The binder, a nanobody, covered a surface of the target made of strands, neighboring loops and the edge of a helix, where hydrophobic side chains lay near acidic and basic ones. The target was a DUF4314 domain-containing protein from Schlesneria, possibly a single domain of the full protein.

Target sequence: MARKKASGGLEGKRIRVRDGVTSPEFADVSFGGWTGVVTEVTGKPPSLKLVIEWDGETLGKMPRDYVTRCESQQLFYQMACLNEADVELLG

Starting nanobody: QVQLQESGGGLVQPGGSLRLSCAASGTDDRLVAVGWYRQAPGKERELVASIISKDKINYAESVEGRFTISRDNVKNTLYLQMNSLKPEDTAMYYCRDYVDPSWGQGTQVTVSS

Predicted starting complex, target first:
């Protein structure tokens, strides 16, 4: 279903991860300040969950250890899933 | 907490087909970022296919062209259609929800003549 003006119209929006937020997969890895684009949304208000694809800036600064850990577990370092409350819109 | 239940595995001859299903319970949230993995005896669990978003579907090289991942938003179920099965596809198959990370107990696929 296409949504043009719904309150959950977060798909396609740029976000920055709030300070203090860590990877759901690896609690010792900070996502604070990382930026990306929301590609898909699930859940219900006020508990929306976001699929985020990291942008080139974030991929360029991404800790090598995080990338290696993701690859060793067959996970995708290019994306993450976070709660709506963990991010802020950039525009 | 989401709970995942795989089904549809079994014994099949080479060249045969199976369709695996993965049903989610413990949540009414729609499955969005999901994947199928497999683990053969003595080997590490490996990615078979994934849907990262509605436009991003990935397959392992060894299964591309033979397997198709899909999801049914009405039934909230993830599927893996497996065609042209080979003995090398023998493994326990697991689904994974990337939004609320969890594993099921798996469903066994055995391809044997």
């Amino acid at each position: 279903m296409a949504r043009k003006k719904a309150s959950g119209g977060l798909e396609g929006k740029r976000i920055r991860v709030r300070d203090g937020v860590t990877s759901p997969e690896f609690a010792d890895v900070s996502f604070g300040g990382w930026t990306g684009v929301v590609t898909e949304v699930t859940g219900k208000p006020p508990s929306l969950k976001l699929v985020i694809e990291w942008d080139g800036e974030t991929l360029g600064k991404m800790p090598r250890d995080y990338v290696t850990r993701c690859e060793s577990q067959q996970l995708f370092y290019q994306m993450a899933c976070l709660n709506e409350a963990d991010v802020e819109l950039l525009g | 907490q989401v709970q995942l239940q795989e089904s549809g595995g079994g014994l099949v001859q080479p060249g045969g087909s199976l369709r695996l299903s993965c049903a989610a319970s413990g949540t009414d949230d729609r499955l969005v970022a999901v994947g199928w993995y497999r683990q053969a005896p003595g080997k590490e669990r490996e990615l078979v296919a994934s849907i990262i978003s509605k436009d991003k579907i990935n397959y392992a090289e060894s299964v591309e062209g033979r397997f198709t991942i899909s999801r049914d938003n009405v039934k909230n179920t993830l599927y893996l259609q497996m065609n042209s099965l080979k003995p090398e596809d023998t493994a326990m198959y697991y689904c994974r929800d990337y939004v609320d990370p969890s594993w099921g107990q798996g469903t066994q696929v055995t391809v044997s003549s």

Nothing was measured at the bench: all structures were computed, and each effect was called from the predicted interface. Residues were numbered sequentially along each chain, with no antibody numbering scheme. Each round mutated the template, meaning the best design up to that point, and was compared with it.

## Round 1: V34A

Binder V34, in CDR1, had no steady contact with the target. In the V34A variant, the predicted hold on the target was weaker, and the template was kept.

The mutant could not be placed on the target with confidence. This position usually faces the nanobody core, so the smaller alanine may have left the binding loops less well supported.

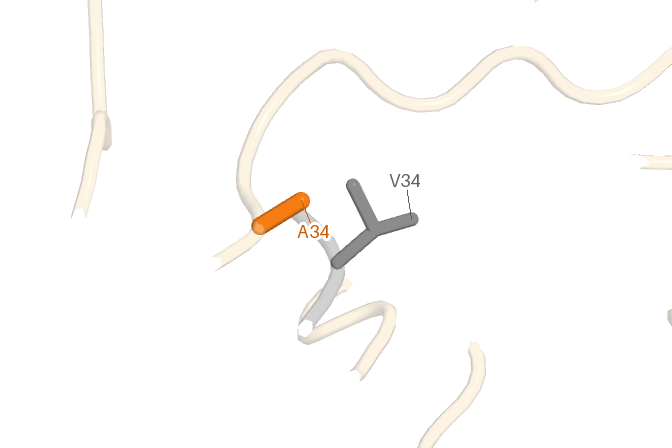
V34A is shown with no target residue near enough to draw; in the close-ups, the old side chain is gray, the new one orange and target residues blue. Each close-up shows one of several predicted models, with close polar atoms joined by dashes; the text counts only contacts that most of the models share.

## Round 2: S50N and D100S

Binder S50, in CDR2, lay against target F76, while D100, in CDR3, only grazed target K49. Bearing S50N and D100S, the binder was predicted to bind with about the same strength, so neither was carried forward.

N50 still met F76, and S100 had no steady partner. Binder K54 reached target E40, while binder Y98 left F76. Trading one polar residue for another beside the aromatic ring apparently offered little, though the two mutations could have offset each other.

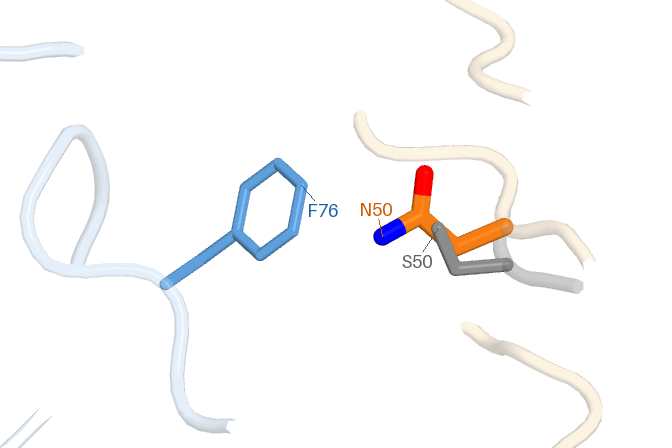
S50N is shown beside target F76.

## Round 3: S50A

Binder S50, with its hydroxyl, again started against target F76. The binder with S50A was predicted to outbind the template by a wide margin and became the new template.

A50 kept the contact, and binder N58 now also rested on F76. A methyl group probably suited the ring better than serine or asparagine, whose polar groups are costly to bury without a hydrogen-bond partner.

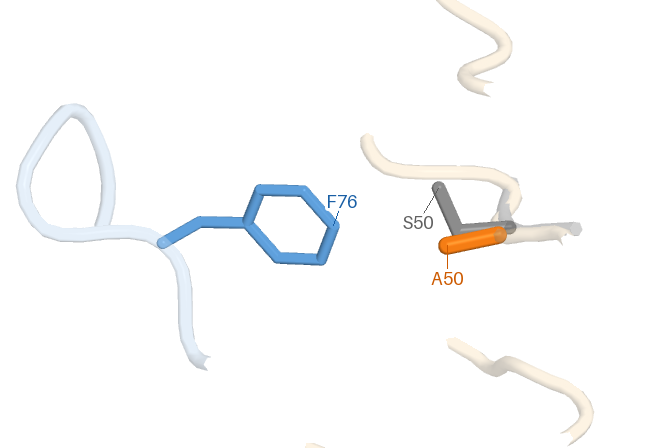
S50A is shown beside target F76.

## Round 4: R30Y

Binder R30, in CDR1, formed a salt bridge with target E40 and a hydrogen bond to the backbone of target V41, and its own backbone bonded to target T42. In the R30Y variant, the modelled hold was weaker, and the mutation was dropped.

Y30 kept only the bond to T42. Binder P101 gained contact with target E25, but binder V32 lost target V51. The bulky ring may have fitted this polar edge poorly; the missing salt bridge was not necessarily the cause.

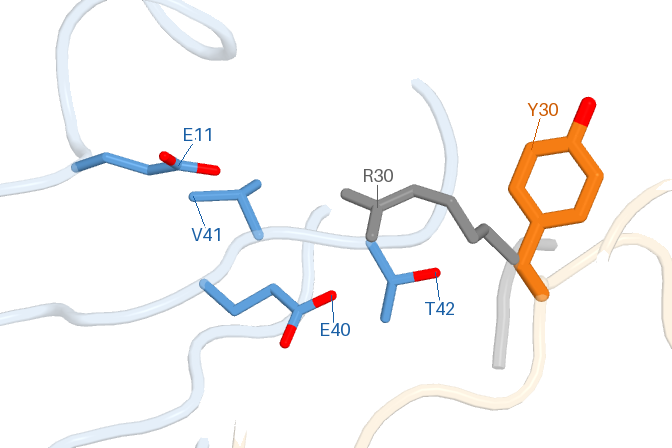
R30Y is shown with target E11, E40, V41 and T42.

## Round 5: A33W and K56R

Binder A33, in CDR1, barely reached target V51, M79 and C81, and K56, in CDR2, paired with target E53. Bearing A33W and K56R, the binder was predicted to bind more strongly, and both entered the template.

W33 spread across target F76, M79, A80 and C81, while R56 preserved the salt bridge. CDR3 gained contacts with target L75, T42 and E25, although some others went, including the bridge from binder R71 to target E40. The indole plausibly filled hydrophobic space that alanine had left open, but neither mutation was tested alone.

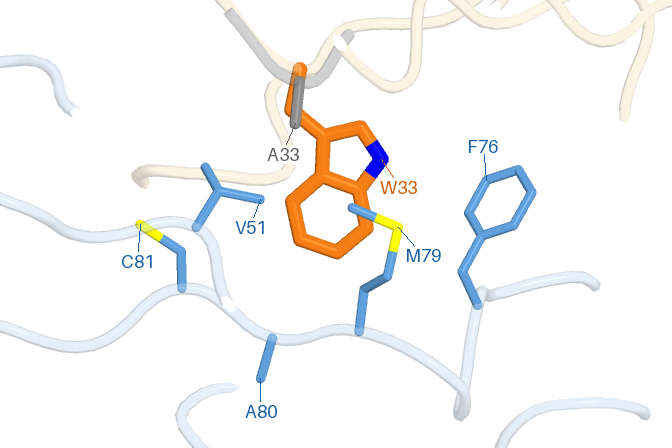
A33W is shown with target V51, F76, M79, A80 and C81.

## Round 6: I52P

Binder I52, in CDR2, packed against target F76 and M79. The binder with I52P was predicted to underperform the template badly and was set aside.

P52 touched the same residues, and the R71 bridge returned, but binder Y37, R96 and V99 lost their packing on target Q74, L75 and T42, respectively. Proline restricts the backbone and lacks an amide hydrogen, so it may have distorted CDR2 and shifted the whole binding face.

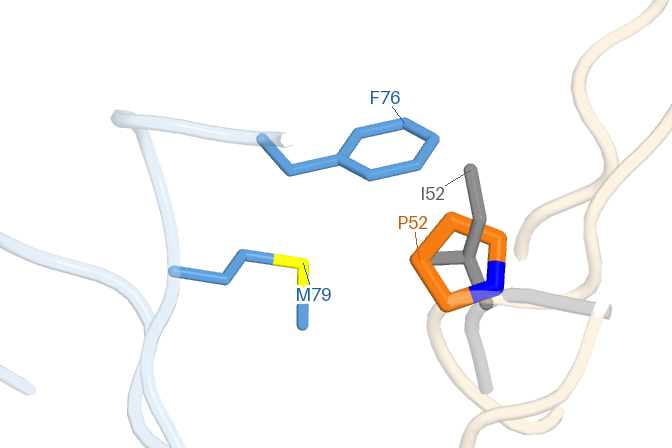
I52P is shown with target F76 and M79.

## Round 7: D29N and I57L

Binder D29, in CDR1, rested on target G43, and I57, in CDR2, had no steady target contact. In the D29N and I57L variant, the predicted hold was essentially unchanged, and the template stayed.

N29 lay against target T42 and hydrogen-bonded to the G43 backbone, while L57 remained out of contact. Binder D28 gained target K44 as binder V99 lost T42. Both mutations roughly preserved size, and the charge at position 29 seemed dispensable here.

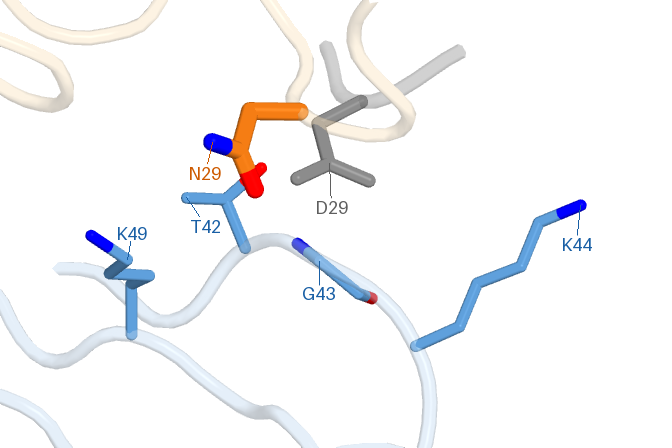
D29N is shown with target T42, G43, K44 and K49.

## Round 8: P101K

Binder P101, in CDR3, sat against target E25. Bearing P101K, the binder was predicted to bind far less strongly, and the mutation was discarded.

K101 hydrogen-bonded to the backbone of target P24 but formed no salt bridge with E25. Binder R96 lost both its own bridge to E25 and its contact with target L75, and binder L47 no longer packed on target Q74. A second positive charge near R96 may have upset the existing pairing, despite the nearby acid.

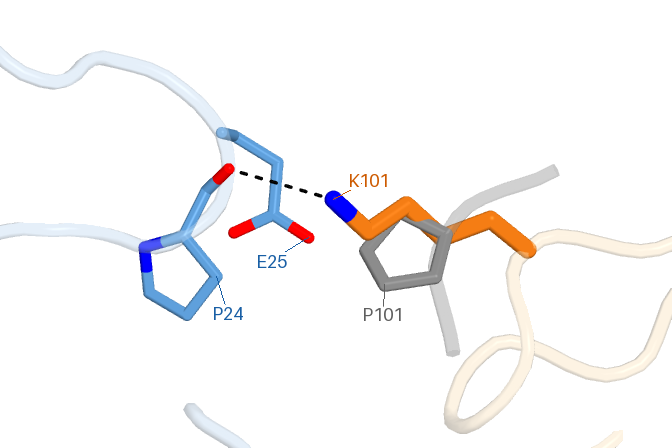
P101K is shown with target P24 and E25.

## Round 9: R56Y and Y98L

Binder R56 formed a salt bridge with target E53, and Y98, in CDR3, leaned on target F76. The binder with R56Y and Y98L fell far below the template in predicted binding, and neither was kept.

No reliable pose emerged, so new contacts could not be read. The pair removed both a charge match and an aromatic partner for F76, and either loss could have been responsible.

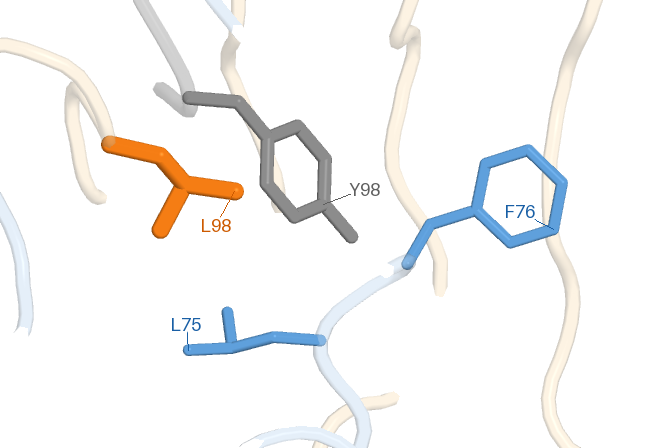
Y98L is shown with target L75 and F76.

## Round 10: I52G and Y98G

Binder I52 contacted target F76 and M79, and Y98 also contacted F76. In the I52G and Y98G variant, the computed hold was much weaker, and the template was retained.

The placement was again uncertain. The glycines removed hydrophobic side chains around F76 and probably made both loops more flexible, but their separate effects remained unknown.

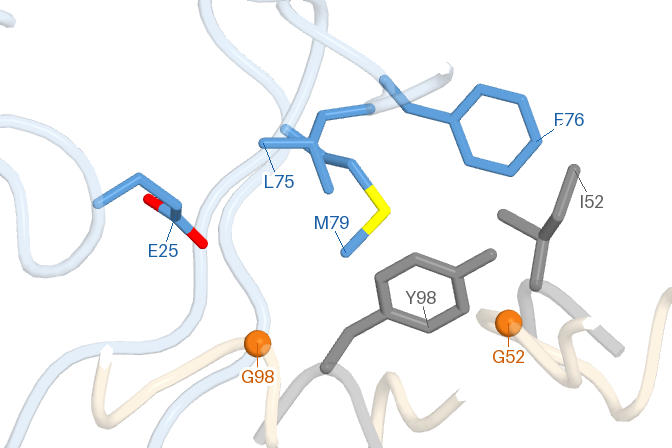
Y98G and I52G are shown with target E25, L75, F76 and M79.

## Round 11: D29N and R30E

Binder D29 touched target G43, and R30 bonded to target E40, V41 and T42. Bearing D29N and R30E, the binder was predicted to bind about as strongly as before, and the template did not change.

N29 made the same contacts as in round 7, and binder D28 again met target K44. E30 kept only the backbone bond to T42. Since even charge reversal was tolerated in this pair, the bridge to E40 appeared inessential, which made tyrosine's shape the likelier problem in round 4.

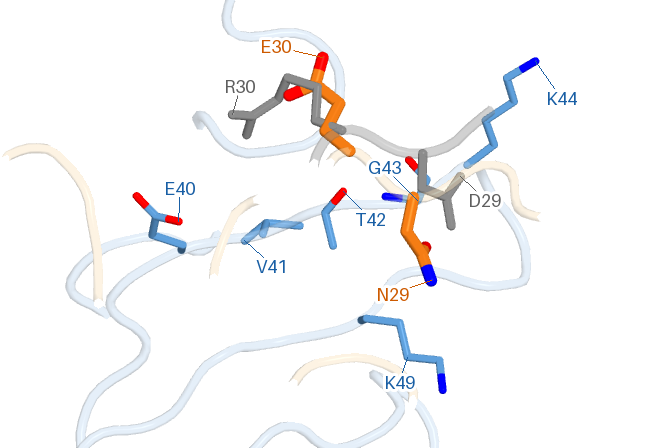
D29N and R30E are shown with target E40, V41, T42, G43, K44 and K49.

## Round 12: R30T and N58P

Binder R30 still engaged target E40, V41 and T42, while N58, in CDR2, only brushed target F76. The binder with R30T and N58P was predicted to underperform the template and was not taken forward.

T30 bonded to T42 through both backbone and side chain, and P58 packed on F76. Binder K54 lost its backbone bond to E40, and binder R96 lost target L75. The new contacts did not explain the decline; proline may have strained the CDR2 strand, though threonine could also have contributed.

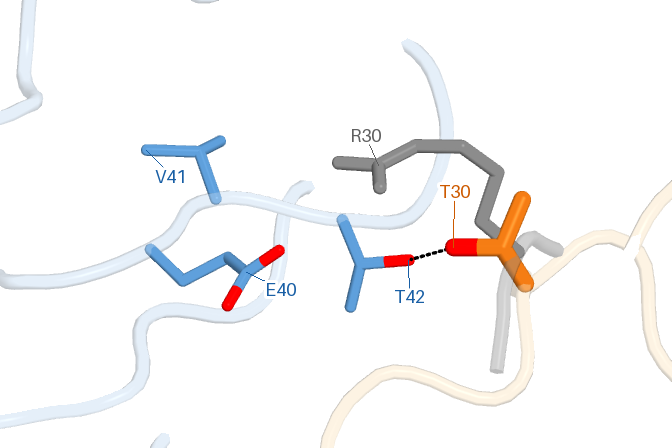
R30T is shown with target E40, V41 and T42.

## Round 13: D28I and Y98V

Binder D28, in CDR1, made marginal contact with target K44, and Y98 lay on target F76. In the D28I and Y98V variant, the predicted hold was far weaker, so both were dropped.

I28 found no steady partner, and V98 left F76 and merely grazed target C81. New hydrogen bonds appeared along the target strands, but binder Y37 lost its hold on target Q74. Valine was probably too short to stand in for the ring, although D28I was not ruled out.

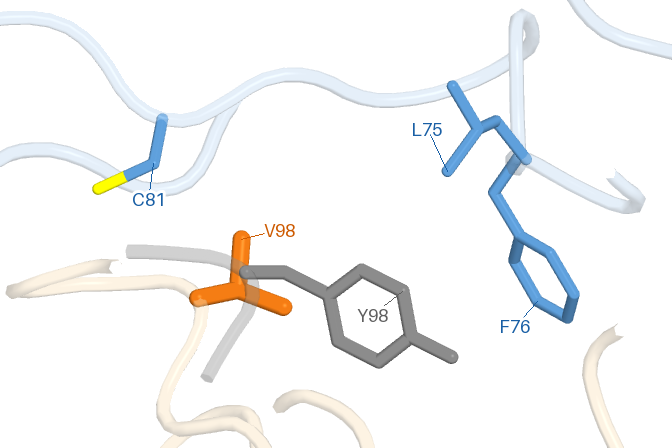
Y98V is shown with target L75, F76 and C81.

## Round 14: W33L and Y98L

Binder W33 covered target F76, M79, A80 and C81, and Y98 adjoined F76. Bearing W33L and Y98L, the binder was predicted to bind much less strongly, and the template stood.

L33 reached only target V51 and M79. L98 kept F76 and added a backbone hydrogen bond to it, but binder L47 came away from target Q74. Hydrophobicity alone seemed insufficient, perhaps because leucine lacks the broad, flat face of either aromatic residue.

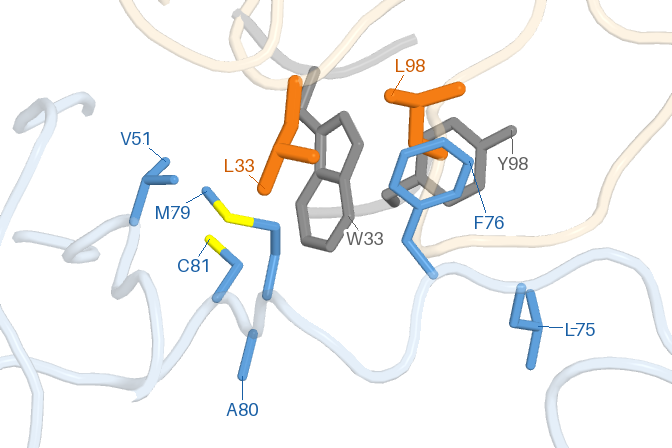
W33L and Y98L are shown with target V51, L75, F76, M79, A80 and C81.

## Round 15: I57L and P101I

Binder I57 had no steady target contact, and P101 touched target E25. The binder with I57L and P101I was predicted to outbind the template and replaced it.

I101 packed on both target P24 and E25, and binder N58 returned to target F76. Unlike lysine, isoleucine offered nonpolar surface without adding charge beside binder R96. It was the likelier contributor, since L57 made no contact and had appeared in the neutral round 7, but it was not isolated.

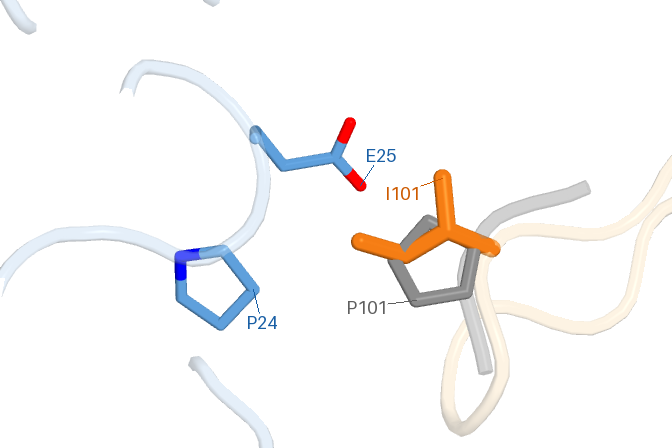
P101I is shown with target P24 and E25.

## Round 16: V32F and I101V

Binder V32, in CDR1, packed on target E40 and T42, and I101 on target P24 and E25. In the V32F and I101V variant, the modelled hold was far weaker, and neither was adopted.

Both new residues kept those partners, yet binder R30 lost its bond to T42, and binder W33 and Y37 lost packing on target V51 and Q74, respectively. Phenylalanine may have wedged the surfaces apart, while the smaller valine may have covered P24 less fully.

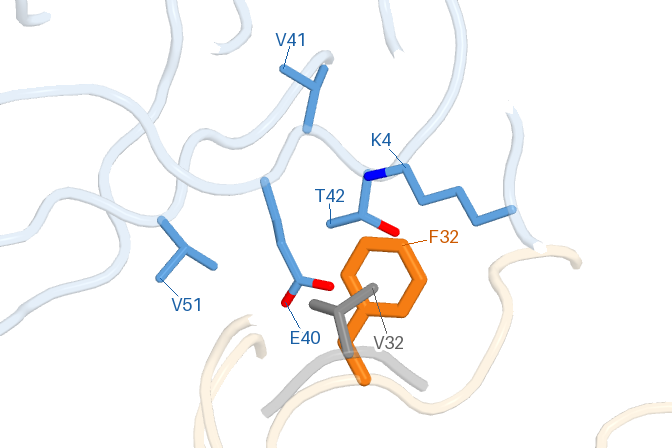
V32F is shown with target K4, E40, V41, T42 and V51.

## Round 17: D29L and I101Y

In this template, binder D29 touched target G43 and paired with target K49, while I101 lay on target P24 and E25. Bearing D29L and I101Y, the binder was predicted to bind less strongly, and both were left behind.

L29 had no steady contact. Y101 kept its partners and added packing and a hydrogen bond to the backbone of target C81, but binder W33 lost C81. Tyrosine may have crowded the tryptophan, and leucine could not make the polar interactions open to aspartate or asparagine.

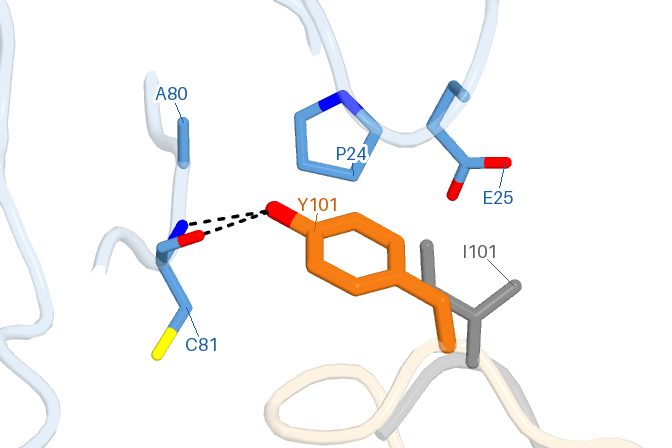
I101Y is shown with target P24, E25, A80 and C81.

## Round 18: V99L

Binder V99, in CDR3, nestled among target T42, K49 and C81. The binder with V99L was predicted to trail the template by a large margin, and valine stayed.

L99 retained only C81. Binder D29 and N58 lost their packing on target G43 and F76, respectively, though binder K54 gained a bridge to target E11. The site apparently suited a compact, beta-branched side chain and could not accommodate leucine's longer reach.

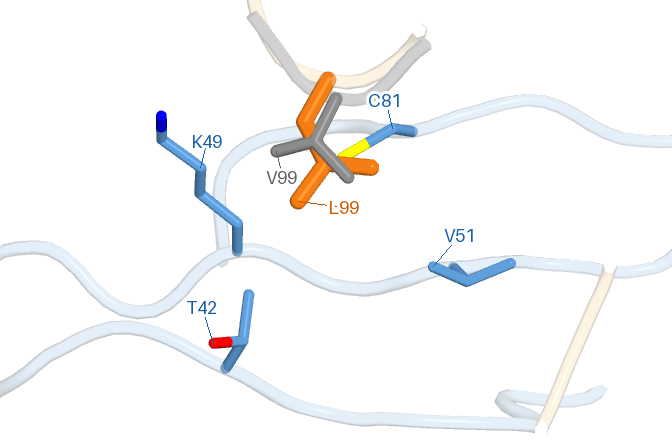
V99L is shown with target T42, K49, V51 and C81.

## Round 19: V32N and W33F

Binder V32 rested on target E40 and T42, and W33 spanned target V51, F76, M79, A80 and C81. In the V32N and W33F variant, the predicted hold was much weaker, and the template was kept.

N32 hydrogen-bonded to E40 but lost T42, and binder R30 lost its bridge to E40. F33 fell short of A80 and C81, as leucine had. That pattern suggested that tryptophan's size mattered, although the polar residue at position 32 may have shared the blame.

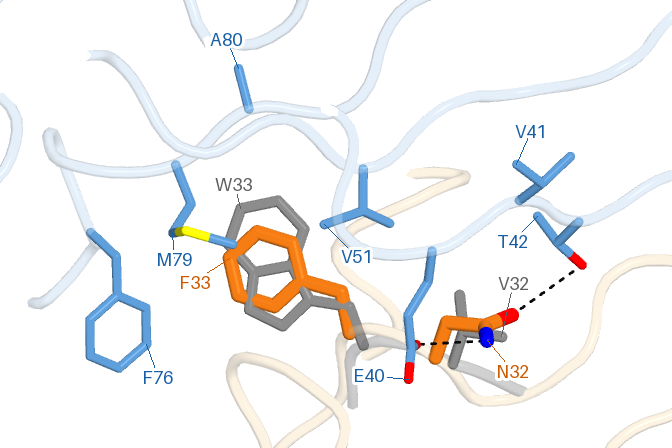
W33F and V32N are shown with target E40, V41, T42, V51, F76, M79 and A80.

## The resulting design

The best design overall came from round 15 and carried A33W, S50A, K56R, I57L and P101I. Its interface was modelled with confidence, and its predicted binding was far better than that of the starting nanobody.

Final sequence: QVQLQESGGGLVQPGGSLRLSCAASGTDDRLVWVGWYRQAPGKERELVAAIISKDRLNYAESVEGRFTISRDNVKNTLYLQMNSLKPEDTAMYYCRDYVDISWGQGTQVTVSS

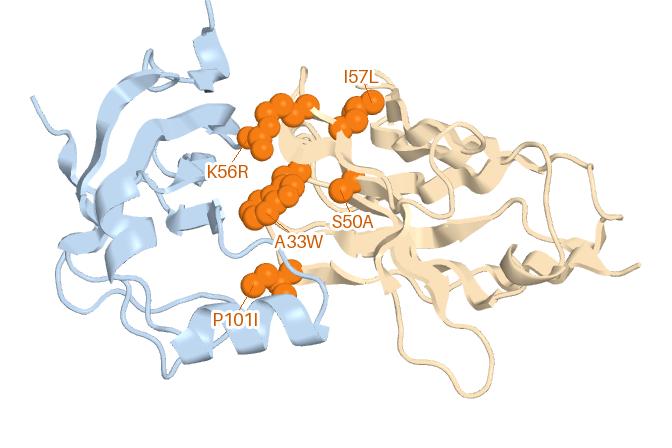
The whole final complex is shown with the target pale blue, the binder pale orange and side chains that differ from the start as orange spheres.

## What the target wanted

The predictions favored a close hydrophobic fit around target F76 and the neighboring M79, A80 and C81. On the binder, this meant a small nonpolar alanine at 50, a broad tryptophan at 33, isoleucine at 52 and an aromatic tyrosine at 98. They also favored compact valines at 32 and 99 against target T42, and isoleucine at 101 over target P24 and E25. Single mutations supported the choices at 50, 52 and 99, while those at 32, 33 and 98, and isoleucine at 101, rested on paired changes.

Around that center, binder Y37 and L47 held target Q74, and binder R56 and R96 paired with target E53 and E25, although none of these was tested alone. The charges at binder positions 29 and 30 appeared more negotiable, with a small polar residue suiting 29.

The predictions argued against proline at 52, lysine at 101, leucine at 99, tyrosine at 30 and trimming V34, and, less directly, against shrinking the aromatics at 33 and 98. An added hydrogen bond or salt bridge did not rescue designs that lost packing elsewhere.